A nanobody against 8-oxo-dGTP diphosphatase from Bilophila

The target was 8-oxo-dGTP diphosphatase from Bilophila, a type of enzyme that hydrolyzes an oxidized nucleotide before it can enter DNA.

Target sequence: MDQKERKRIEVVGGIVWRGDSFLATQRPEGHPQAGYWEFPGGKVEAGETLEAALARELAEELSLSIRHPRLWRTVEHDYPLRSVRVHFFHITDYSGEPIANERQAFLWVTPQEARDLPFLEADRPLLPLLKRP

Starting nanobody: QVQLVEYGGGSVQAGGYLRLSCVASGSSIAGLPAGWYRQAPGKERELVASISDDDDTNYADSVKGRFTISRDNAKNTVYLQMNSLKPEDTAVYYCAAVGRNDVGLAYWGQGTQVTVSS

A model of the two together, with the target as the first chain:
Amino acid sequence: MDQKERKRIEVVGGIVWRGDSFLATQRPEGHPQAGYWEFPGGKVEAGETLEAALARELAEELSLSIRHPRLWRTVEHDYPLRSVRVHFFHITDYSGEPIANERQAFLWVTPQEARDLPFLEADRPLLPLLKRP
Amino acid sequence: QVQLVEYGGGSVQAGGYLRLSCVASGSSIAGLPAGWYRQAPGKERELVASISDDDDTNYADSVKGRFTISRDNAKNTVYLQMNSLKPEDTAVYYCAAVGRNDVGLAYWGQGTQVTVSS
């Protein structure tokens, strides 16, 4: 395999807090790694800021209206066919209750509880580092 | 949701050729990353060829110059042209493709057997 550097796709992820628990979403049936848990989010579209992309994704996926997200960590991950850069934000200021608009299950879990869930490989390393800001 | 089905596998003598097709249904994979993997008995699955968002291609050293990945976005299809086949190319070949909303995670086909006899 040639070792050419691939373009990295920009991605945002949100850590939505309720007390000492955060919102985890489960990948639905019919999608890759169905049943695995992840932070909600998605790809940054052309012309979007990171915060705009995060707001759009959380509104679309969960009907949450977020305010003042705080950048926490940026990590790079290499999937077999695509390389990504994920910007993770803490979210403590939001309106609404989560509604599963994409047929995903969701849970409020503490960081300790989350370690017993099968999280996506790209997200799992963050779990030991999480604490409410 | 995307379903991937591989076609074009079969048996061929060394020195021959085969063309594999991977047809996607459910949602479009046009312009998204895709690849071909293979798994021979007793070996780990390995990436054979890939095509990126920007149509850049990459190949495993063992197939470089003999195999060509391509696609037809209008047909939602990815191809693998396999020339100058050798017995060591014998494997189950799998198609993988990234869905529009799946960031970097890939859908997988069920695989198609390629057997190259000497």
């Amino acid at each position: 395999m040639d070792q050419k550097e691939r373009k990295r796709i920009e991605v945002v992820g949100g850590i939505v807090w309720r007390g000492d628990s955060f919102l985890a979403t489960q990948r639905p049936e019919g999608h890759p790694q169905a049943g695995y848990w992840e932070f909600p989010g998605g790809k940054v579209e052309a012309g979007e800021t990171l915060e705009a992309a995060l707001a759009r994704e959380l509104a679309e996926e969960l009907s949450l209206s977020i305010r003042h997200p705080r950048l926490w960590r940026t990590v790079e991950h290499d999937y077999p066919l695509r390389s990504v850069r994920v910007h993770f934000f803490h979210i403590t200021d939001y309106s609404g209750e989560p509604i599963a608009n994409e047929r995903q299950a969701f849970l409020w879990v503490t960081p300790q509880e989350a370690r017993d869930l099968p999280f996506l490989e790209a997200d799992r390393p963050l779990l030991p580092l999480l604490k409410r800001p | 949701q995307v379903q991937l089905v591989e076609y074009g596998g079969g048996s061929v003598q060394a020195g021959g050729y085969l063309r594999l097709s991977c047809v996607a249904s459910g949602s479009s994979i046009a312009g998204l990353p895709a690849g071909w993997y293979r798994q021979a008995p007793g070996k780990e699955r390995e990436l054979v060829a890939s095509i990126s968002d920007d149509d850049d291609t990459n190949y495993a050293d063992s197939v470089k110059g003999r195999f060509t990945i391509s696609r037809d976005n209008a047909k939602n299809t990815v191809y693998l042209q396999m020339n100058s086949l050798k017995p060591e190319d014998t494997a189950v070949y799998y198609c993988a493709a990234v869905g529009r909303n799946d960031v970097g995670l890939a859908y997988w086909g069920q695989g198609t057997q390629v057997t190259v006899s000497s």

The site combined strand residues, including V11, R27, Y79 and R82, with loop residues such as H31, P32, P80 and L81. Both chains are numbered sequentially, without an antibody numbering scheme. All structures and outcomes here were computed, and none was tested experimentally. Each round edited the best nanobody so far, called the template, and was compared with it.

The first round made G104→L in CDR3, where the glycine grazed target Y79 and R82. The edit was predicted to bind far worse. No reliable pose emerged, perhaps because leucine needed more room or the loop relied on glycine's flexibility.

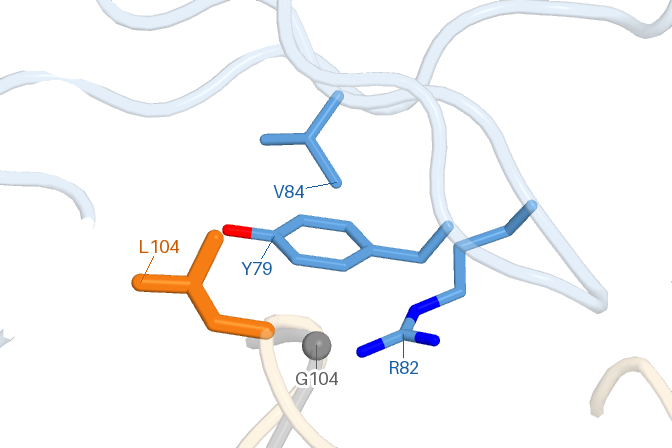
G104→L near target Y79, R82 and V84, with the old side chain gray, the new one orange and target residues blue. Only one of the repeated predictions is pictured each time, with dashes for its possible hydrogen bonds; the text counts only contacts that most of the models share.

D53→N removed the charge from a CDR2 aspartate that formed a salt bridge with target R82. The calculation disfavored it. Asparagine held no lasting contact, and binder D102 lost its hydrogen bond to target H31. New hydrogen bonds, from binder Y37 to the target's P80 backbone and from the D102 backbone to R82, apparently could not replace the charge pair.

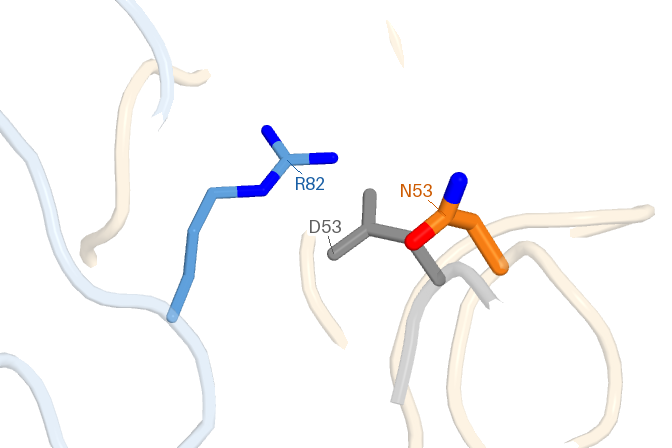
D53→N beside target R82.

S50→R, also in CDR2, replaced a serine that lightly touched target L81. Predicted binding was about the same. The arginine hydrogen-bonded to the target's P80 backbone, binder V103 packed against target G42, and binder Y37 and D102 changed contacts as in the preceding round. The added contacts brought no net benefit, and the template was retained.

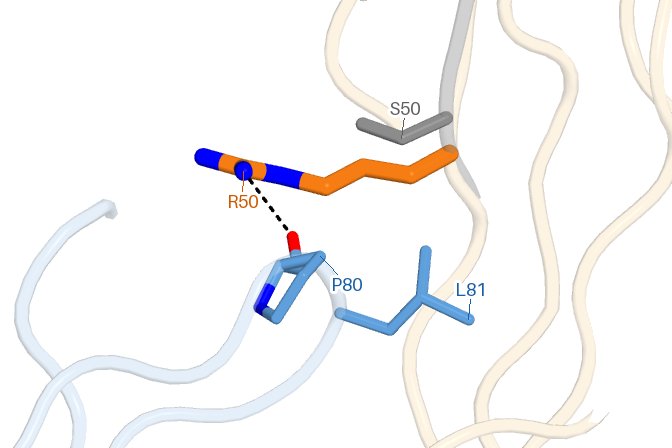
S50→R with target P80 and L81.

G104→R put a long, charged side chain in place of the glycine bordering target Y79 and R82. This was expected to reduce affinity sharply, and the complex could not be modelled with confidence. Repulsion from R82 may have contributed, but the similar result with leucine suggested a problem of space or backbone shape.

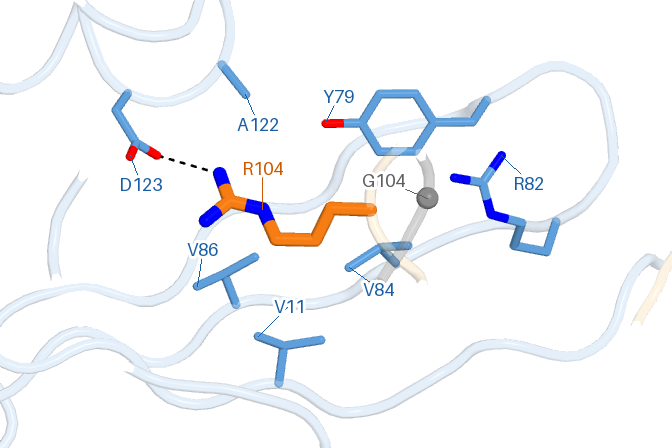
G104→R among target residues including V11, Y79, R82 and D123.

In CDR1, G35→A added a methyl group to a residue at the edge of target L81. The change was computed to be unfavorable. Alanine touched L81 just as lightly, and binder D56 gained a salt bridge with target K4, so the contacts did not explain the loss.

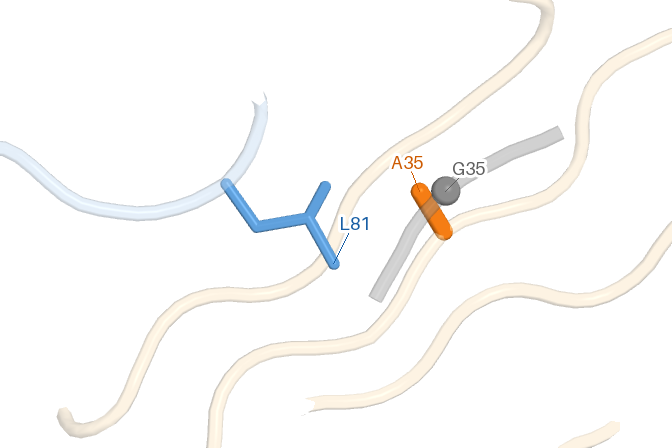
G35→A next to target L81.

G35→R placed a much larger residue at the same point of slight contact with target L81. It was strongly disfavored by the calculation, which gave no dependable pose. Together with the alanine result, this suggested little tolerance for a side chain here.

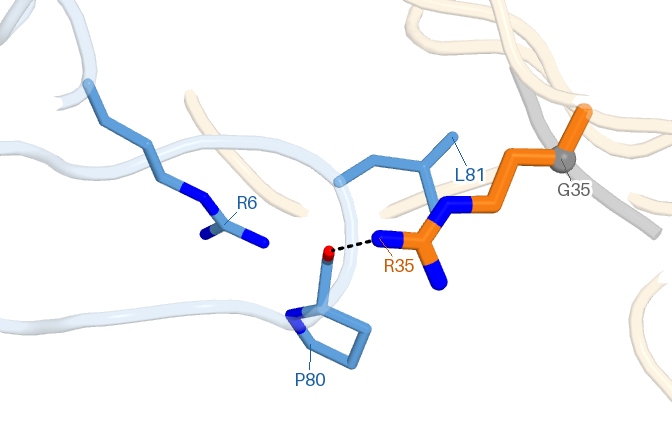
G35→R with target R6, P80 and L81.

A106→M lengthened a CDR3 side chain that only brushed target P32 and L81. The variant was predicted to bind better and became the template. Methionine packed against target P80 and L81. Binder L47 also gained contact with L81 and binder Q1 with target H31, while binder V98 lost L81. The flexible, nonpolar chain probably covered a hydrophobic patch that alanine could hardly reach.

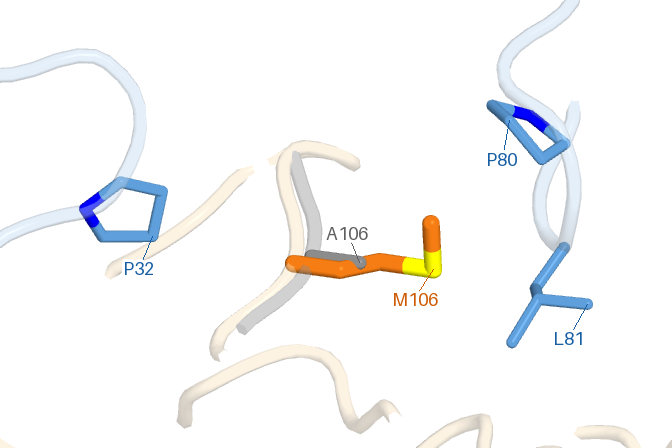
A106→M with target P32, P80 and L81.

R100→K exchanged basic residues at a CDR3 position whose backbone hydrogen-bonded to target K43. The calculation was essentially indifferent, and arginine stayed. Lysine kept the bond, as suited a main-chain interaction, although binder Q1 no longer packed against target H31.

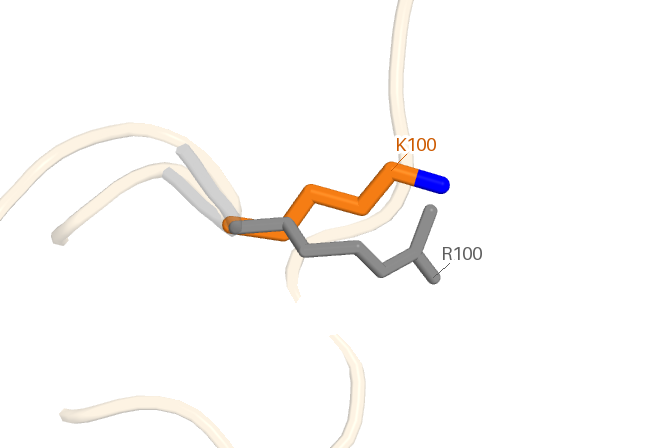
R100→K, with no target residue near enough to be drawn.

V103→P altered a CDR3 valine that packed against target V11 and V84 and hydrogen-bonded through its backbone to target R82. A large loss of affinity was predicted, with no trustworthy pose. Proline lacks an amide hydrogen and restricts the backbone, so it may have disrupted both the bond and the packing.

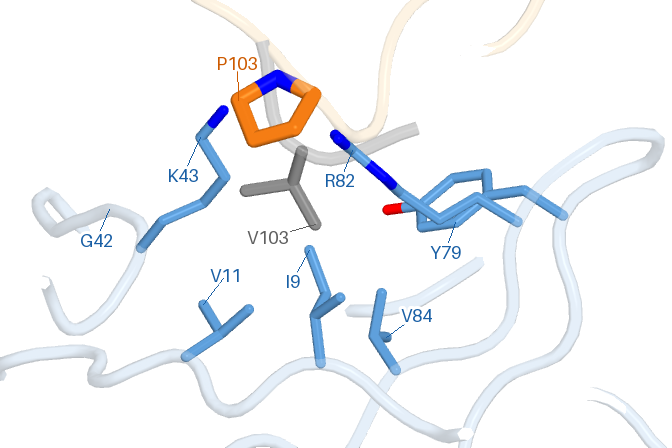
V103→P laid onto the template's pose, near target V11, Y79, R82 and V84.

D102→E extended an acidic CDR3 side chain by one methylene. In the template, the aspartate formed a salt bridge with target R27, packed against P32 and made a backbone hydrogen bond to R82. The edit was expected to enhance affinity and was carried forward alongside M106. Glutamate kept all these interactions, while binder Y107 lost a hydrogen bond to target H31. Longer reach may have eased the pairing with R27, though the contacts alone did not account for the gain.

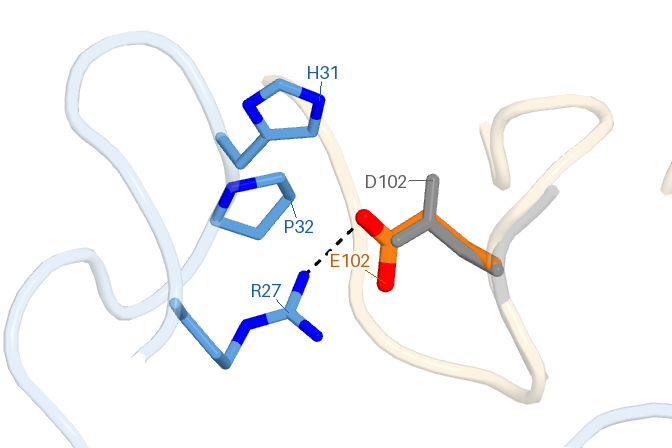
D102→E with target R27, H31 and P32.

D53→G removed the side chain that paired with target R82. This was computed to be highly unfavorable, and no convincing pose was found. As with asparagine, the lost charge was a likely cause, and added loop flexibility may have deepened the penalty.

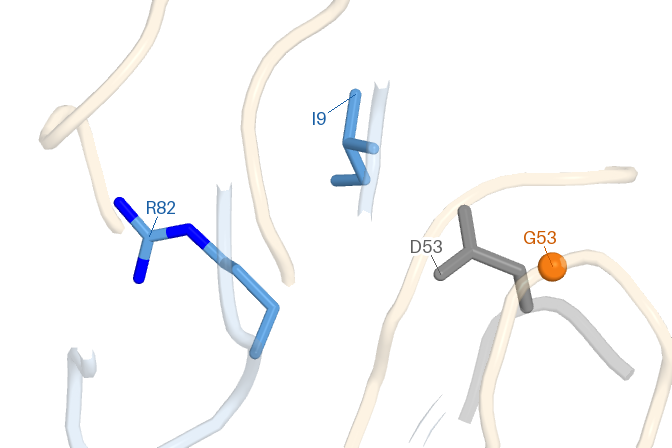
D53→G near target I9 and R82.

E102→S put a short, neutral residue in place of the glutamate that engaged target R27, P32 and R82. The variant was predicted to bind much worse. Serine only skimmed R27 and P32, and the nanobody shifted, separating binder L47 from target M1 and binder V103 from target Y79. Relief of a like-charge approach between binder D61 and target D2 did not compensate. The R27 salt bridge, available to both acids, probably anchored the loop.

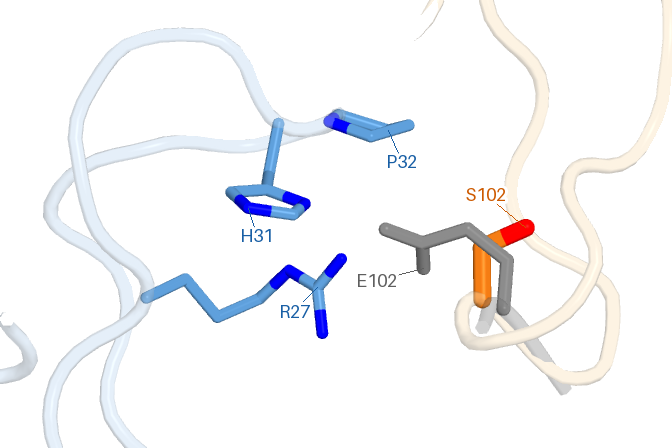
E102→S with target R27, H31 and P32.

P33→W replaced a CDR1 proline resting against target L81 and R82. The calculation heavily disfavored the edit and settled on no reliable pose. Tryptophan was probably too bulky, and the loop may also have needed proline's rigidity.

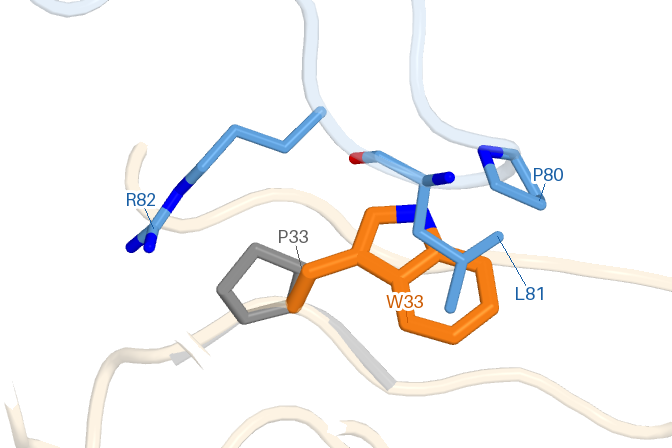
P33→W laid onto the template's pose, beside target P80, L81 and R82.

A34→V enlarged the neighboring residue, which had marginal contact with target L81. Expected affinity was practically unchanged, and alanine was retained. Valine touched L81 just as faintly, suggesting that its extra carbons added no useful packing.

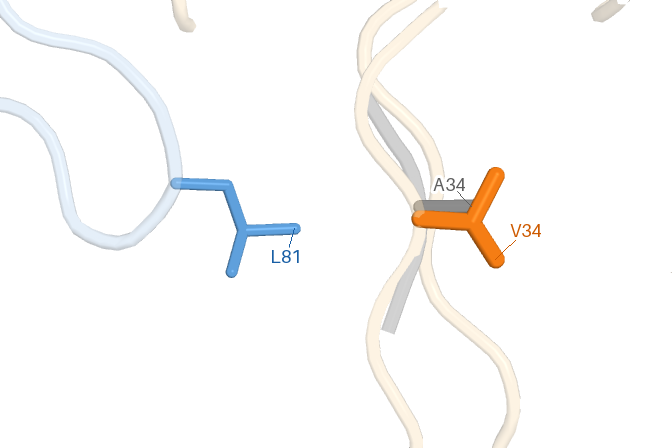
A34→V near target L81.

G104→W introduced an aromatic ring where glycine now grazed only target Y79. Affinity was expected to fall steeply, and no credible pose resulted. Aliphatic, charged and aromatic replacements had thus fared alike, pointing to a need for glycine's small size or backbone freedom.

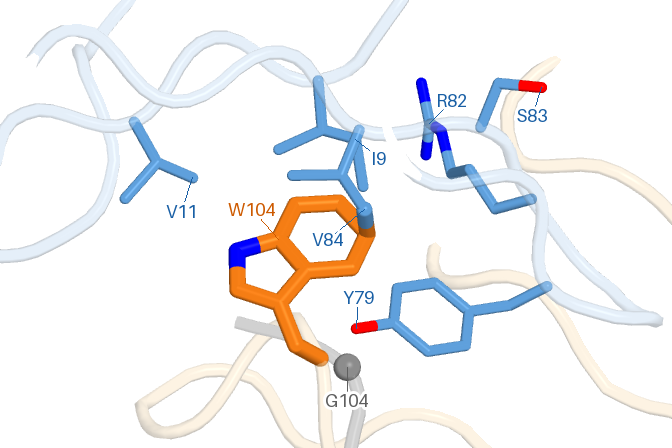
G104→W among target residues including V11, Y79, R82 and V84.

The best design carried D102→E/A106→M. It was predicted to bind far better than the starting nanobody, with a confidently modelled interface.

Final nanobody: QVQLVEYGGGSVQAGGYLRLSCVASGSSIAGLPAGWYRQAPGKERELVASISDDDDTNYADSVKGRFTISRDNAKNTVYLQMNSLKPEDTAVYYCAAVGRNEVGLMYWGQGTQVTVSS

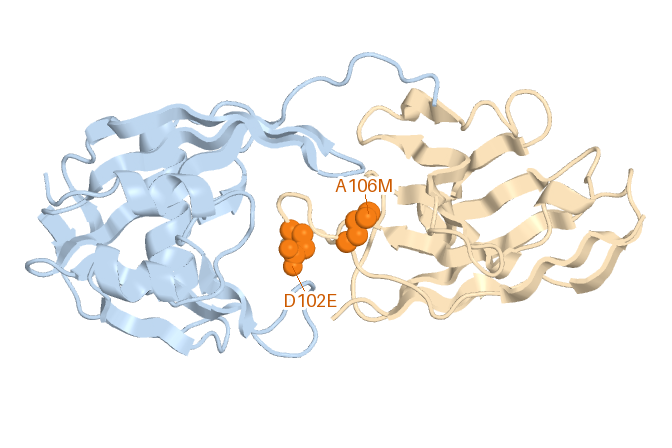
The final complex, with the target pale blue, the binder pale orange and the side chains that differ from the start as orange spheres.

For this target, the predictions favored acidic binder residues opposite its arginines: aspartate at 53 for R82, and glutamate over aspartate at 102 for R27. They also favored nonpolar cover for the target's P80 and L81, supplied by methionine at 106, with the compact P33 against L81 and R82. Binder V103 packed against target V11, Y79 and V84 while bonding to R82 through its backbone. Binder L105 lay against target R27, P32, Q33, Y79 and L120, and binder Y107 against target H31 and P32, though neither was varied.

The predictions argued against neutralizing position 53 or 102, placing proline at 103 or tryptophan at 33, and replacing the glycines at 35 and 104. The edits tried at 34, 50 and 100 were tolerated without computed benefit.